# A helical minibinder against an RTX toxin-activating lysine-acyltransferase

The starting design is a 91-residue minibinder that lays its third, fourth and fifth helices against a largely helical face of a bacterial RTX toxin-activating lysine-acyltransferase.

Target sequence: MTHKNNGDTGASPFTHDAPEGAVRSVSQVFGEVVWLMSQSPLHKNFFIADLEWMIMVPVMLKQFRMFYDQDKPIGCAFWGTVSDEVEERLKSGNAKLKPQDWKSGDNLWCIEVIAPFGGHEAMLQDLKENVFAEREISYLWNEDGKGVVKSV

Starting design: MEELKELLKEEAKELLGLSDEEADDVAENVDEEELRKVFSAFERVASNISPEDAEELLAMFAIAMIYDVDEEFGMEVLLKYWKEREEREKQ

Folding the sequences together gives this model.
């Protein structure tokens, strides 16, 4: 069966202003992420207290993807490739990574998606299809106050 | 623009422990348009958070600007800041 590109999946719901691999300054990305957090009730207060572990390290490692509607940021996602030990901590519901954890092994996890205008699932699917060559991506989901491990 | 650069220098020294020379070097090499955009982003959030959280956010923006100027130095500053914060939270 030959590869199917676009005949039955439709167009991506996102605009990406920069080509794949384009370099943006850390300060530019960080400013856009902070703005997205300010638009998200879930992230507004929690992330300010924990910015180092969730934002700065993955952005510096270039383990992030911004999502745009034309030139307006509408979301961002951060991932880590983690060791088995770090994966055990994530599976127990502890998503707080130390700086060295973000690139500690081979287990692919999306650590956080900030999507104040919706589209969380579509953003995860975009990462799987366009960044990780259909590789499975694990993540934590809050289900009635409990962290549940999911994958796309 | 001189006002934003002076703020960056003051915050880098006060919050991140940079020397006068280090802070001056960062301010001389920062992209002025990016600095303006960063502080605009900070201002949009700052009115909705505590003064303590606003100070931490400002420190993080300063670290990002330092990293843009000198990646090795910026990473060093971030890791030092992380360690010092961890030590305070253990009390």
């Amino acid at each position: 069966m030959t590869h199917k590109n676009n005949g039955d999946t439709g167009a991506s719901p996102f605009t990406h202003d920069a080509p794949e691999g384009a370099v943006r300054s850390v300060s530019q990305v960080f400013g856009e992420v902070v703005w997205l957090m300010s638009q998200s009730p879930l992230h507004k207060n929690f992330f300010i207290a924990d910015l180092e572990w969730m934002i700065m390290v993955p952005v510096m490692l270039k383990q992030f993807r911004m999502f745009y509607d034309q030139d307006k940021p509408i979301g961002c996602a951060f991932w880590g490739t983690v060791s088995d030990e770090v994966e055990e901590r994530l599976k127990s519901g502890n998503a707080k990574l130390k700086p060295q954890d973000w690139k500690s092994g081979d287990n692919l996890w999306c650590i956080e998606v900030i999507a104040p205008f919706g589209g969380h699932e579509a953003m995860l699917q975009d990462l799987k299809e366009n960044v990780f060559a259909e590789r499975e991506i694990s993540y934590l989901w809050n289900e009635d106050g409990k962290g549940v491990v999911k994958s796309v | 623009m001189e006002e934003l650069k002076e703020l960056l220098k003051e915050e880098a020294k006060e919050l991140l422990g940079l020397s006068d020379e280090e802070a001056d070097d960062v301010a001389e090499n920062v992209d002025e348009e990016e600095l303006r955009k960063v502080f605009s982003a900070f201002e949009r959030v700052a009115s909705n958070i505590s003064p303590e959280d606003a100070e931490e956010l400002l420190a993080m923006f300063a670290i990002a600007m330092i990293y843009d100027v000198d990646e090795e130095f910026g990473m060093e500053v971030l890791l030092k800041y992380w360690k010092e914060r961890e030590e305070r939270e253990k009390q």

Helix 4 runs through the middle of the site. Its Leu57, Met60 and Phe61 gather around the target's Phe30, and its Asp68 hydrogen-bonds to the backbone of target Val26 and Ser27. Helix 3 lies along the target helix bearing Gly31 and Val34, while helix 5 covers target Glu52, Met56, Met60 and Pro99.

All structures and binding effects here come from computation, not from measurement. Each mutant is made from, and compared with, the best design so far, called the template.

## The rim of the interface

R85Y replaces a helix 5 arginine that forms a salt bridge with target Glu52 and a hydrogen bond to the backbone of target Ala49. According to the structural model, the edit leaves binding unaffected. The tyrosine rests on target Trp53 instead, perhaps making up for the lost polar contacts. The template stays.

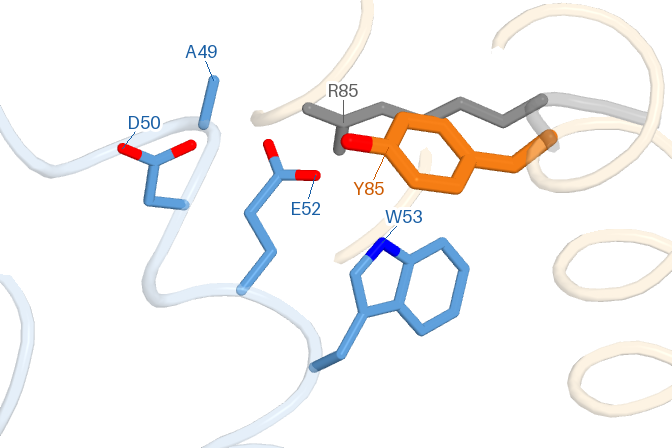
R85Y, with the old side chain in gray, the new one in orange, and target Ala49, Glu52 and Trp53 in blue. Only one of the repeated predictions is pictured each time, with dashes for its possible hydrogen bonds; some don't hold up in repeat predictions, and the text doesn't count them.

N48I changes a helix 3 asparagine that only grazes target Asn45. With it, the binder is predicted to bind much as before, and the edit is not kept. The isoleucine finds no lasting partner, so its hydrophobic surface probably goes unused.

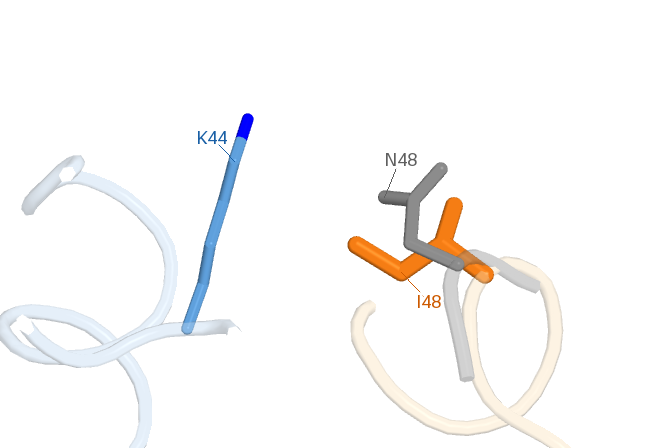
N48I, shown with target Lys44.

## Around the target's Phe30 and Val26

F61V/A64Y alters two helix 4 residues: Phe61, lying on target Phe30, Gly31 and Val34, and Ala64, against target Ser27. In the model, this mutant seems to bind less strongly than the template. It cannot be placed reliably on the target, so its contacts are unknown. A cavity at position 61 and crowding at 64 are both plausible.

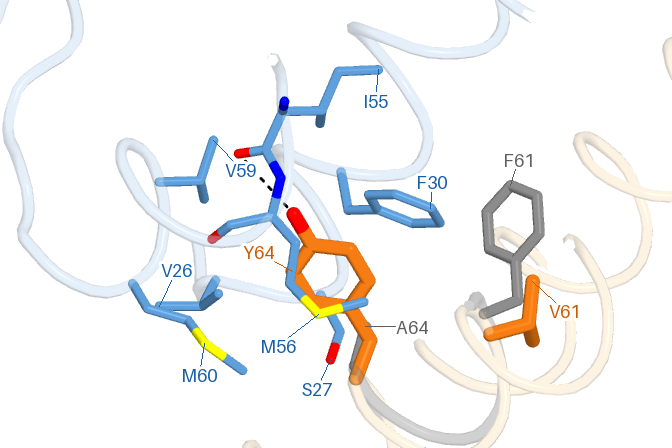
F61V/A64Y, shown with target residues including Val26, Ser27, Phe30 and Met56.

M60L/E89W changes the binder's Met60, which contacts target Phe30, Leu51 and Glu52, and its Glu89, which just reaches target Lys96. The predicted verdict is no gain, no loss, and the template stays. Leucine keeps the methionine's partners, and the tryptophan meets target Ala49 and Lys96. Binder Glu56 gains target Ile48 while Phe61 loses target Val34, so small changes may cancel.

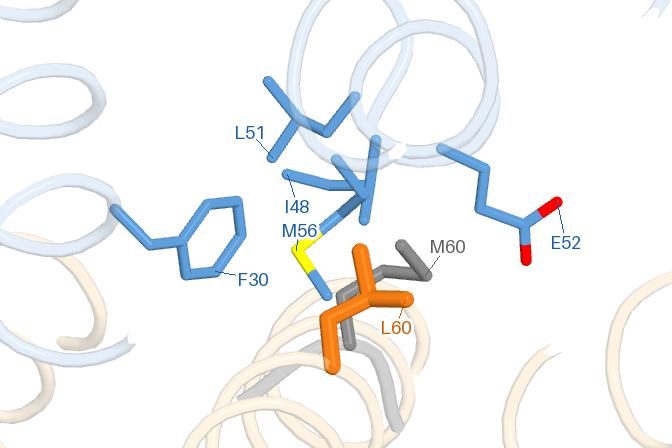
M60L from M60L/E89W, among target Phe30, Leu51, Glu52 and Met56.

V45H/M60L pairs the same leucine with an edit to Val45, a helix 3 residue touching target Val34. According to the structural model, the pair increases binding, and it becomes the template. Both new residues keep the old partners. Elsewhere, binder Leu78 gains target Val57 and Trp82 gains a backbone hydrogen bond with target Glu52, although Phe61 again loses target Val34. A subtle resettling may explain the gain, but neither edit is tested alone.

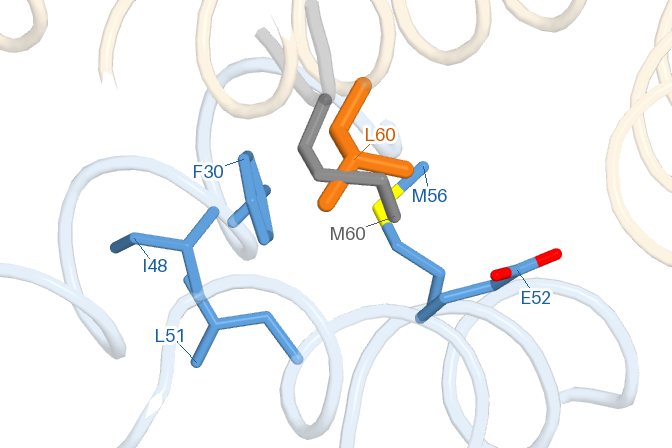
M60L from V45H/M60L, among target Phe30, Leu51, Glu52 and Met56.

F61L/Y67R replaces two binder rings: Phe61, on target Phe30 and Gly31, and Tyr67, which lies on target Val26 and Met60 and hydrogen-bonds to the latter's backbone. With these edits, the binder is expected to bind far less avidly. No dependable pose emerges. Lost aromatic packing or a charge beside nonpolar side chains could be responsible.

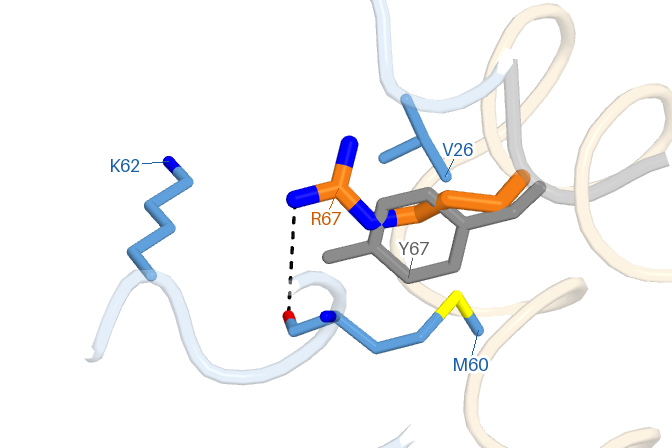
Y67R, shown with target Val26, Met60 and Lys62.

## Along the target helix bearing Glu52

L78F enlarges a helix 5 leucine that sits against target Glu52, Val57 and Met60. The modelled mutant appears to bind far more strongly than the template, and replaces it. The phenylalanine keeps those partners and adds target Met56, suggesting that the ring fills a mostly hydrophobic hollow better than leucine. The gain comes even though binder Tyr81 and Trp82 give up interactions with target Glu52.

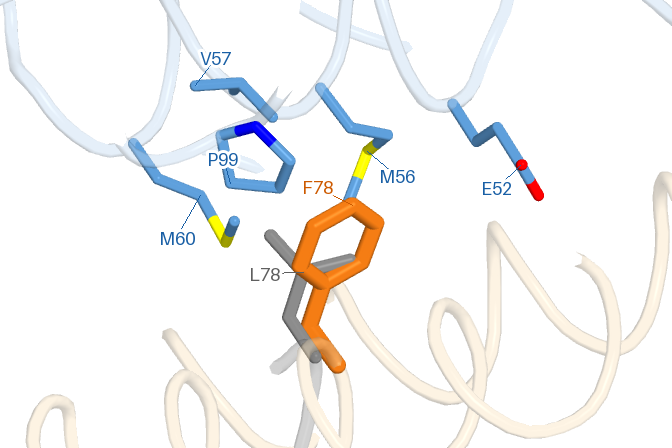
L78F among target Glu52, Met56, Val57, Met60 and Pro99.

E56H/M65L edits helix 4, where Glu56 touches target Ile48 and lies near the like-charged target Glu52, and Met65 brushes target Ser27. This mutant is a keeper, predicted to bind better, and becomes the template. His56 retains target Ile48 and hydrogen-bonds to target Glu52. Leu65 settles on target Ser27, to which binder Glu34 gains a hydrogen bond. Relief of charge repulsion is a likely contributor, though the two edits cannot be separated.

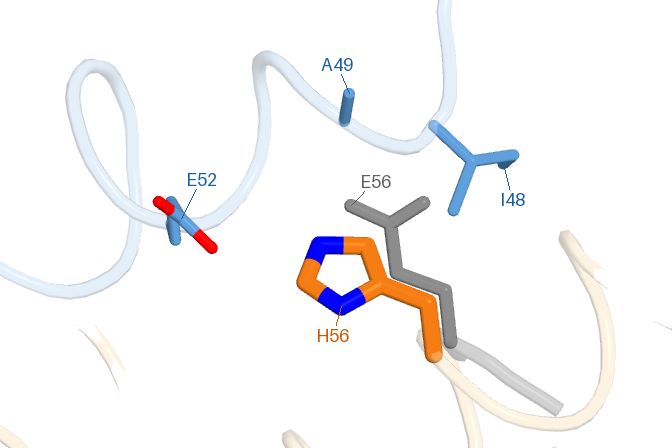
E56H beside target Ile48, Ala49 and Glu52.

K37R/L57E changes binder Lys37, which has no stable target contact, and Leu57, which leans on target Phe30. According to the structural model, the pair decreases binding. Arg37 scarcely reaches target Gln28, and Glu57 only skims target Phe30, Val34, Ile48 and Leu51. A carboxylate is probably a poor match for such nonpolar surroundings.

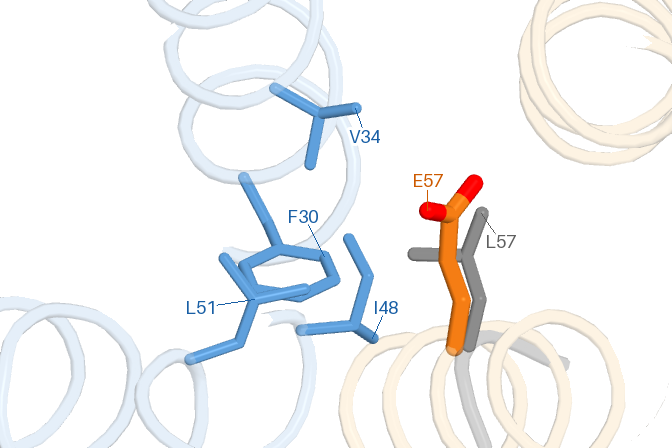
L57E among target Phe30, Val34, Ile48 and Leu51.

H56R/L60F replaces binder His56, on target Ile48 and Glu52, and Leu60, on target Phe30, Leu51 and Glu52. With both edits, the binder is predicted to bind far less avidly. Arg56 forms a salt bridge with target Glu52, while Phe60 trades that residue for target Met56. The contacts do not explain so large a loss, though the bigger side chains may fit badly.

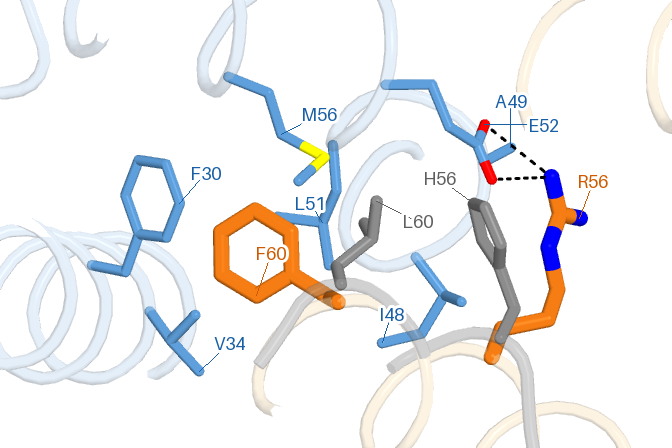
H56R/L60F, shown with target residues including Phe30, Ile48, Glu52 and Met56.

## The hydrophobic patches at target Met60 and Phe30

Y67G/Y81N removes binder Tyr67 from target Val26 and Met60, and replaces Tyr81, now only lightly touching target Glu52. The mutant seems, by computation, to bind about as strongly as the template, which stays. Gly67 makes little contact, but Asn81 hydrogen-bonds to target Glu52. Helix 3 also exchanges contacts, with Val38 and Phe42 gaining as Glu34 and His45 lose. Either the Tyr67 ring is dispensable or these changes compensate.

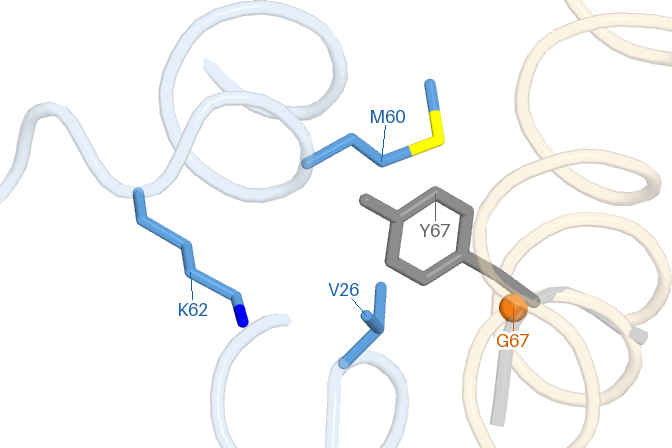
Y67G, shown with target Val26, Met60 and Lys62.

L57Y/Y67F changes binder Leu57, against target Phe30, and strips the hydroxyl from Tyr67, which bonds to the backbone of target Met60. This one is dropped, with binding computed to be worse. Tyr57 lies on target Ile48 and Leu51 instead of Phe30, and Phe67 keeps its packing without the hydrogen bond. Since glycine at 67 is tolerated in another pairing, position 57 is the likelier, though unproven, cause.

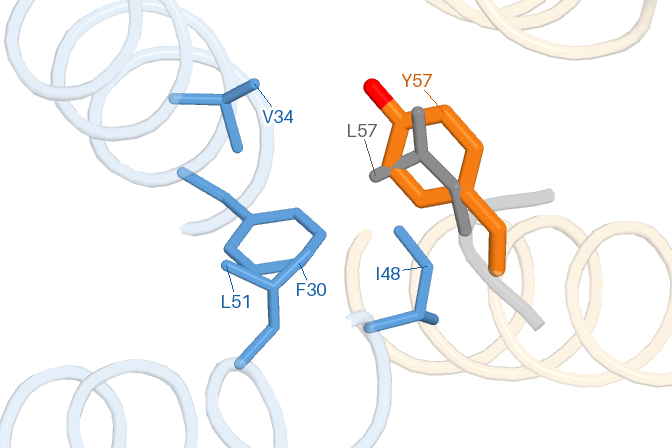
L57Y among target Phe30, Val34, Ile48 and Leu51.

F78Y adds a hydroxyl to the binder ring seated on target Glu52, Met56, Val57 and Met60. According to the structural model, binding is essentially unchanged, so phenylalanine stays. The tyrosine hydrogen-bonds to the backbone of target Glu52 and reaches target Pro99 but leaves Met56, apparently an even trade.

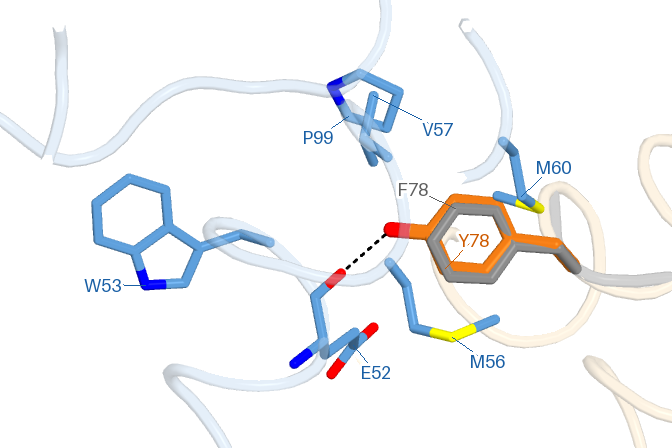
F78Y among target Glu52, Met56, Val57, Met60 and Pro99.

L60A trims the binder leucine that contacts target Phe30, Leu51 and Glu52. With it, the binder is expected to bind less avidly. Alanine touches target Phe30 and Met56 but no longer Leu51 or Glu52, and probably leaves this central space underfilled.

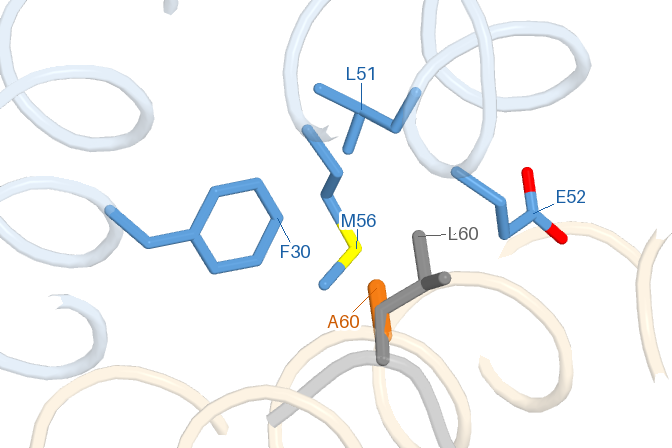
L60A among target Phe30, Leu51, Glu52 and Met56.

## The target's Ser27 and the flanks of the site

D53Y/A64L enlarges binder Asp53, on target Ile48, and Ala64, on target Val26 and Ser27. In the model, the mutant appears to bind far less strongly than the template. Tyr53 keeps the same partner, and Leu64 contacts target Ser27, Phe30 and Met56. Yet binder Leu60, Leu65 and Tyr67 each lose a partner, as though the bulkier residue at 64 props helix 4 away.

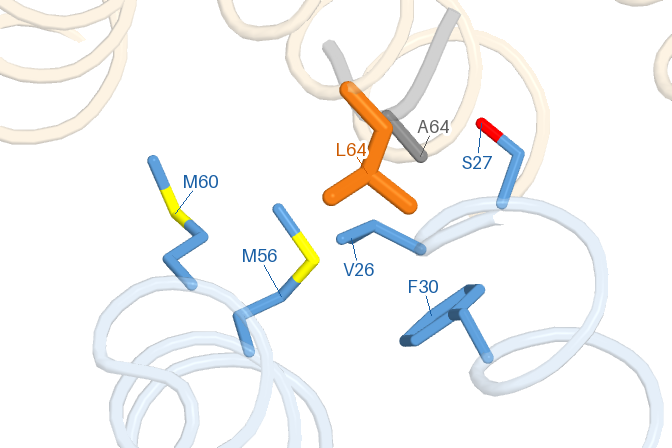
A64L among target Val26, Ser27, Phe30 and Met56.

M75Y/R85L edits helix 5 at Met75, which rests on target Met60, and Arg85, salt-bridged to target Glu52. The prediction is neither gain nor loss, and the template stands. Both new side chains lie against the same partners, and binder His56 gains a hydrogen bond to the backbone of target Ile48. As with R85Y, the salt bridge looks replaceable.

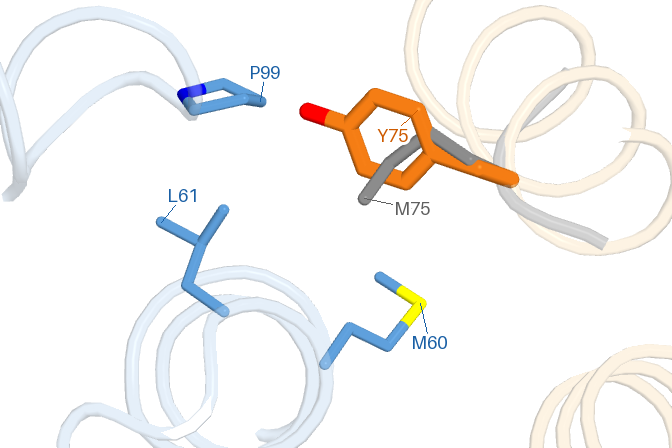
M75Y beside target Met60, Leu61 and Pro99.

A64L/W82F again enlarges the binder alanine facing target Val26 and Ser27, and shrinks Trp82, which covers target Lys98 and Pro99. According to the structural model, the pair greatly decreases binding. Phe82 holds target Pro99 but trades Lys98 for Glu52, and binder Glu89 comes near that same acid. Leu64 adds target Phe30 and Met56, while binder Leu60 and Leu65 lose contacts and Asp68 loses its bond to target Val26. The recurring pattern points to crowding at 64, although A64L is never tested alone.

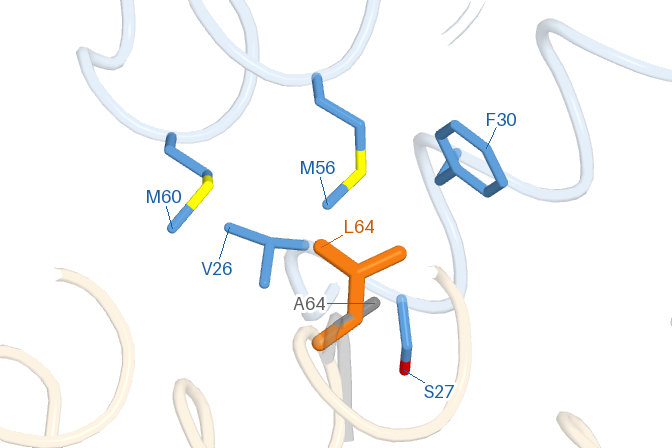
A64L from A64L/W82F, among target Val26, Ser27, Phe30 and Met56.

## The whole interface

The best design is V45H/E56H/M60L/M65L/L78F. It is predicted to bind far better than the starting design, with a confidently modelled interface.

Final design: MEELKELLKEEAKELLGLSDEEADDVAENVDEEELRKVFSAFERHASNISPEDAEHLLALFAIALIYDVDEEFGMEVFLKYWKEREEREKQ

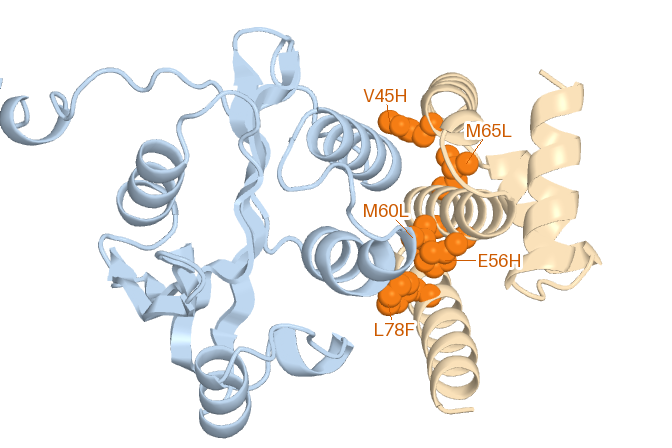
The final complex, with the target in pale blue, the binder in pale orange and the side chains that differ from the start as orange spheres.

The predictions favor a closely fitted hydrophobic center on binder helices 4 and 5. The clearest preference is for an aromatic ring at position 78, phenylalanine or tyrosine, against target Val57 and Met60. Around target Phe30, they favor a medium-sized nonpolar side chain such as leucine at 60, where alanine falls short.

Paired edits suggest the rest: leucine at binder position 57, phenylalanine at 61, a small residue at 64, and a hydrogen-bonding histidine at 56 facing target Glu52. His45 and Leu65 each belong to a favorable pair. The best design also retains Asp68 against the backbone of target Val26 and Ser27, and Trp82 over target Lys98 and Pro99. Binder positions 48, 75, 81, 85 and 89 appear more tolerant.

The predictions disfavor designs with bulk at 64, glutamate or tyrosine at 57, a smaller side chain at 61, or arginine at 56 together with phenylalanine at 60.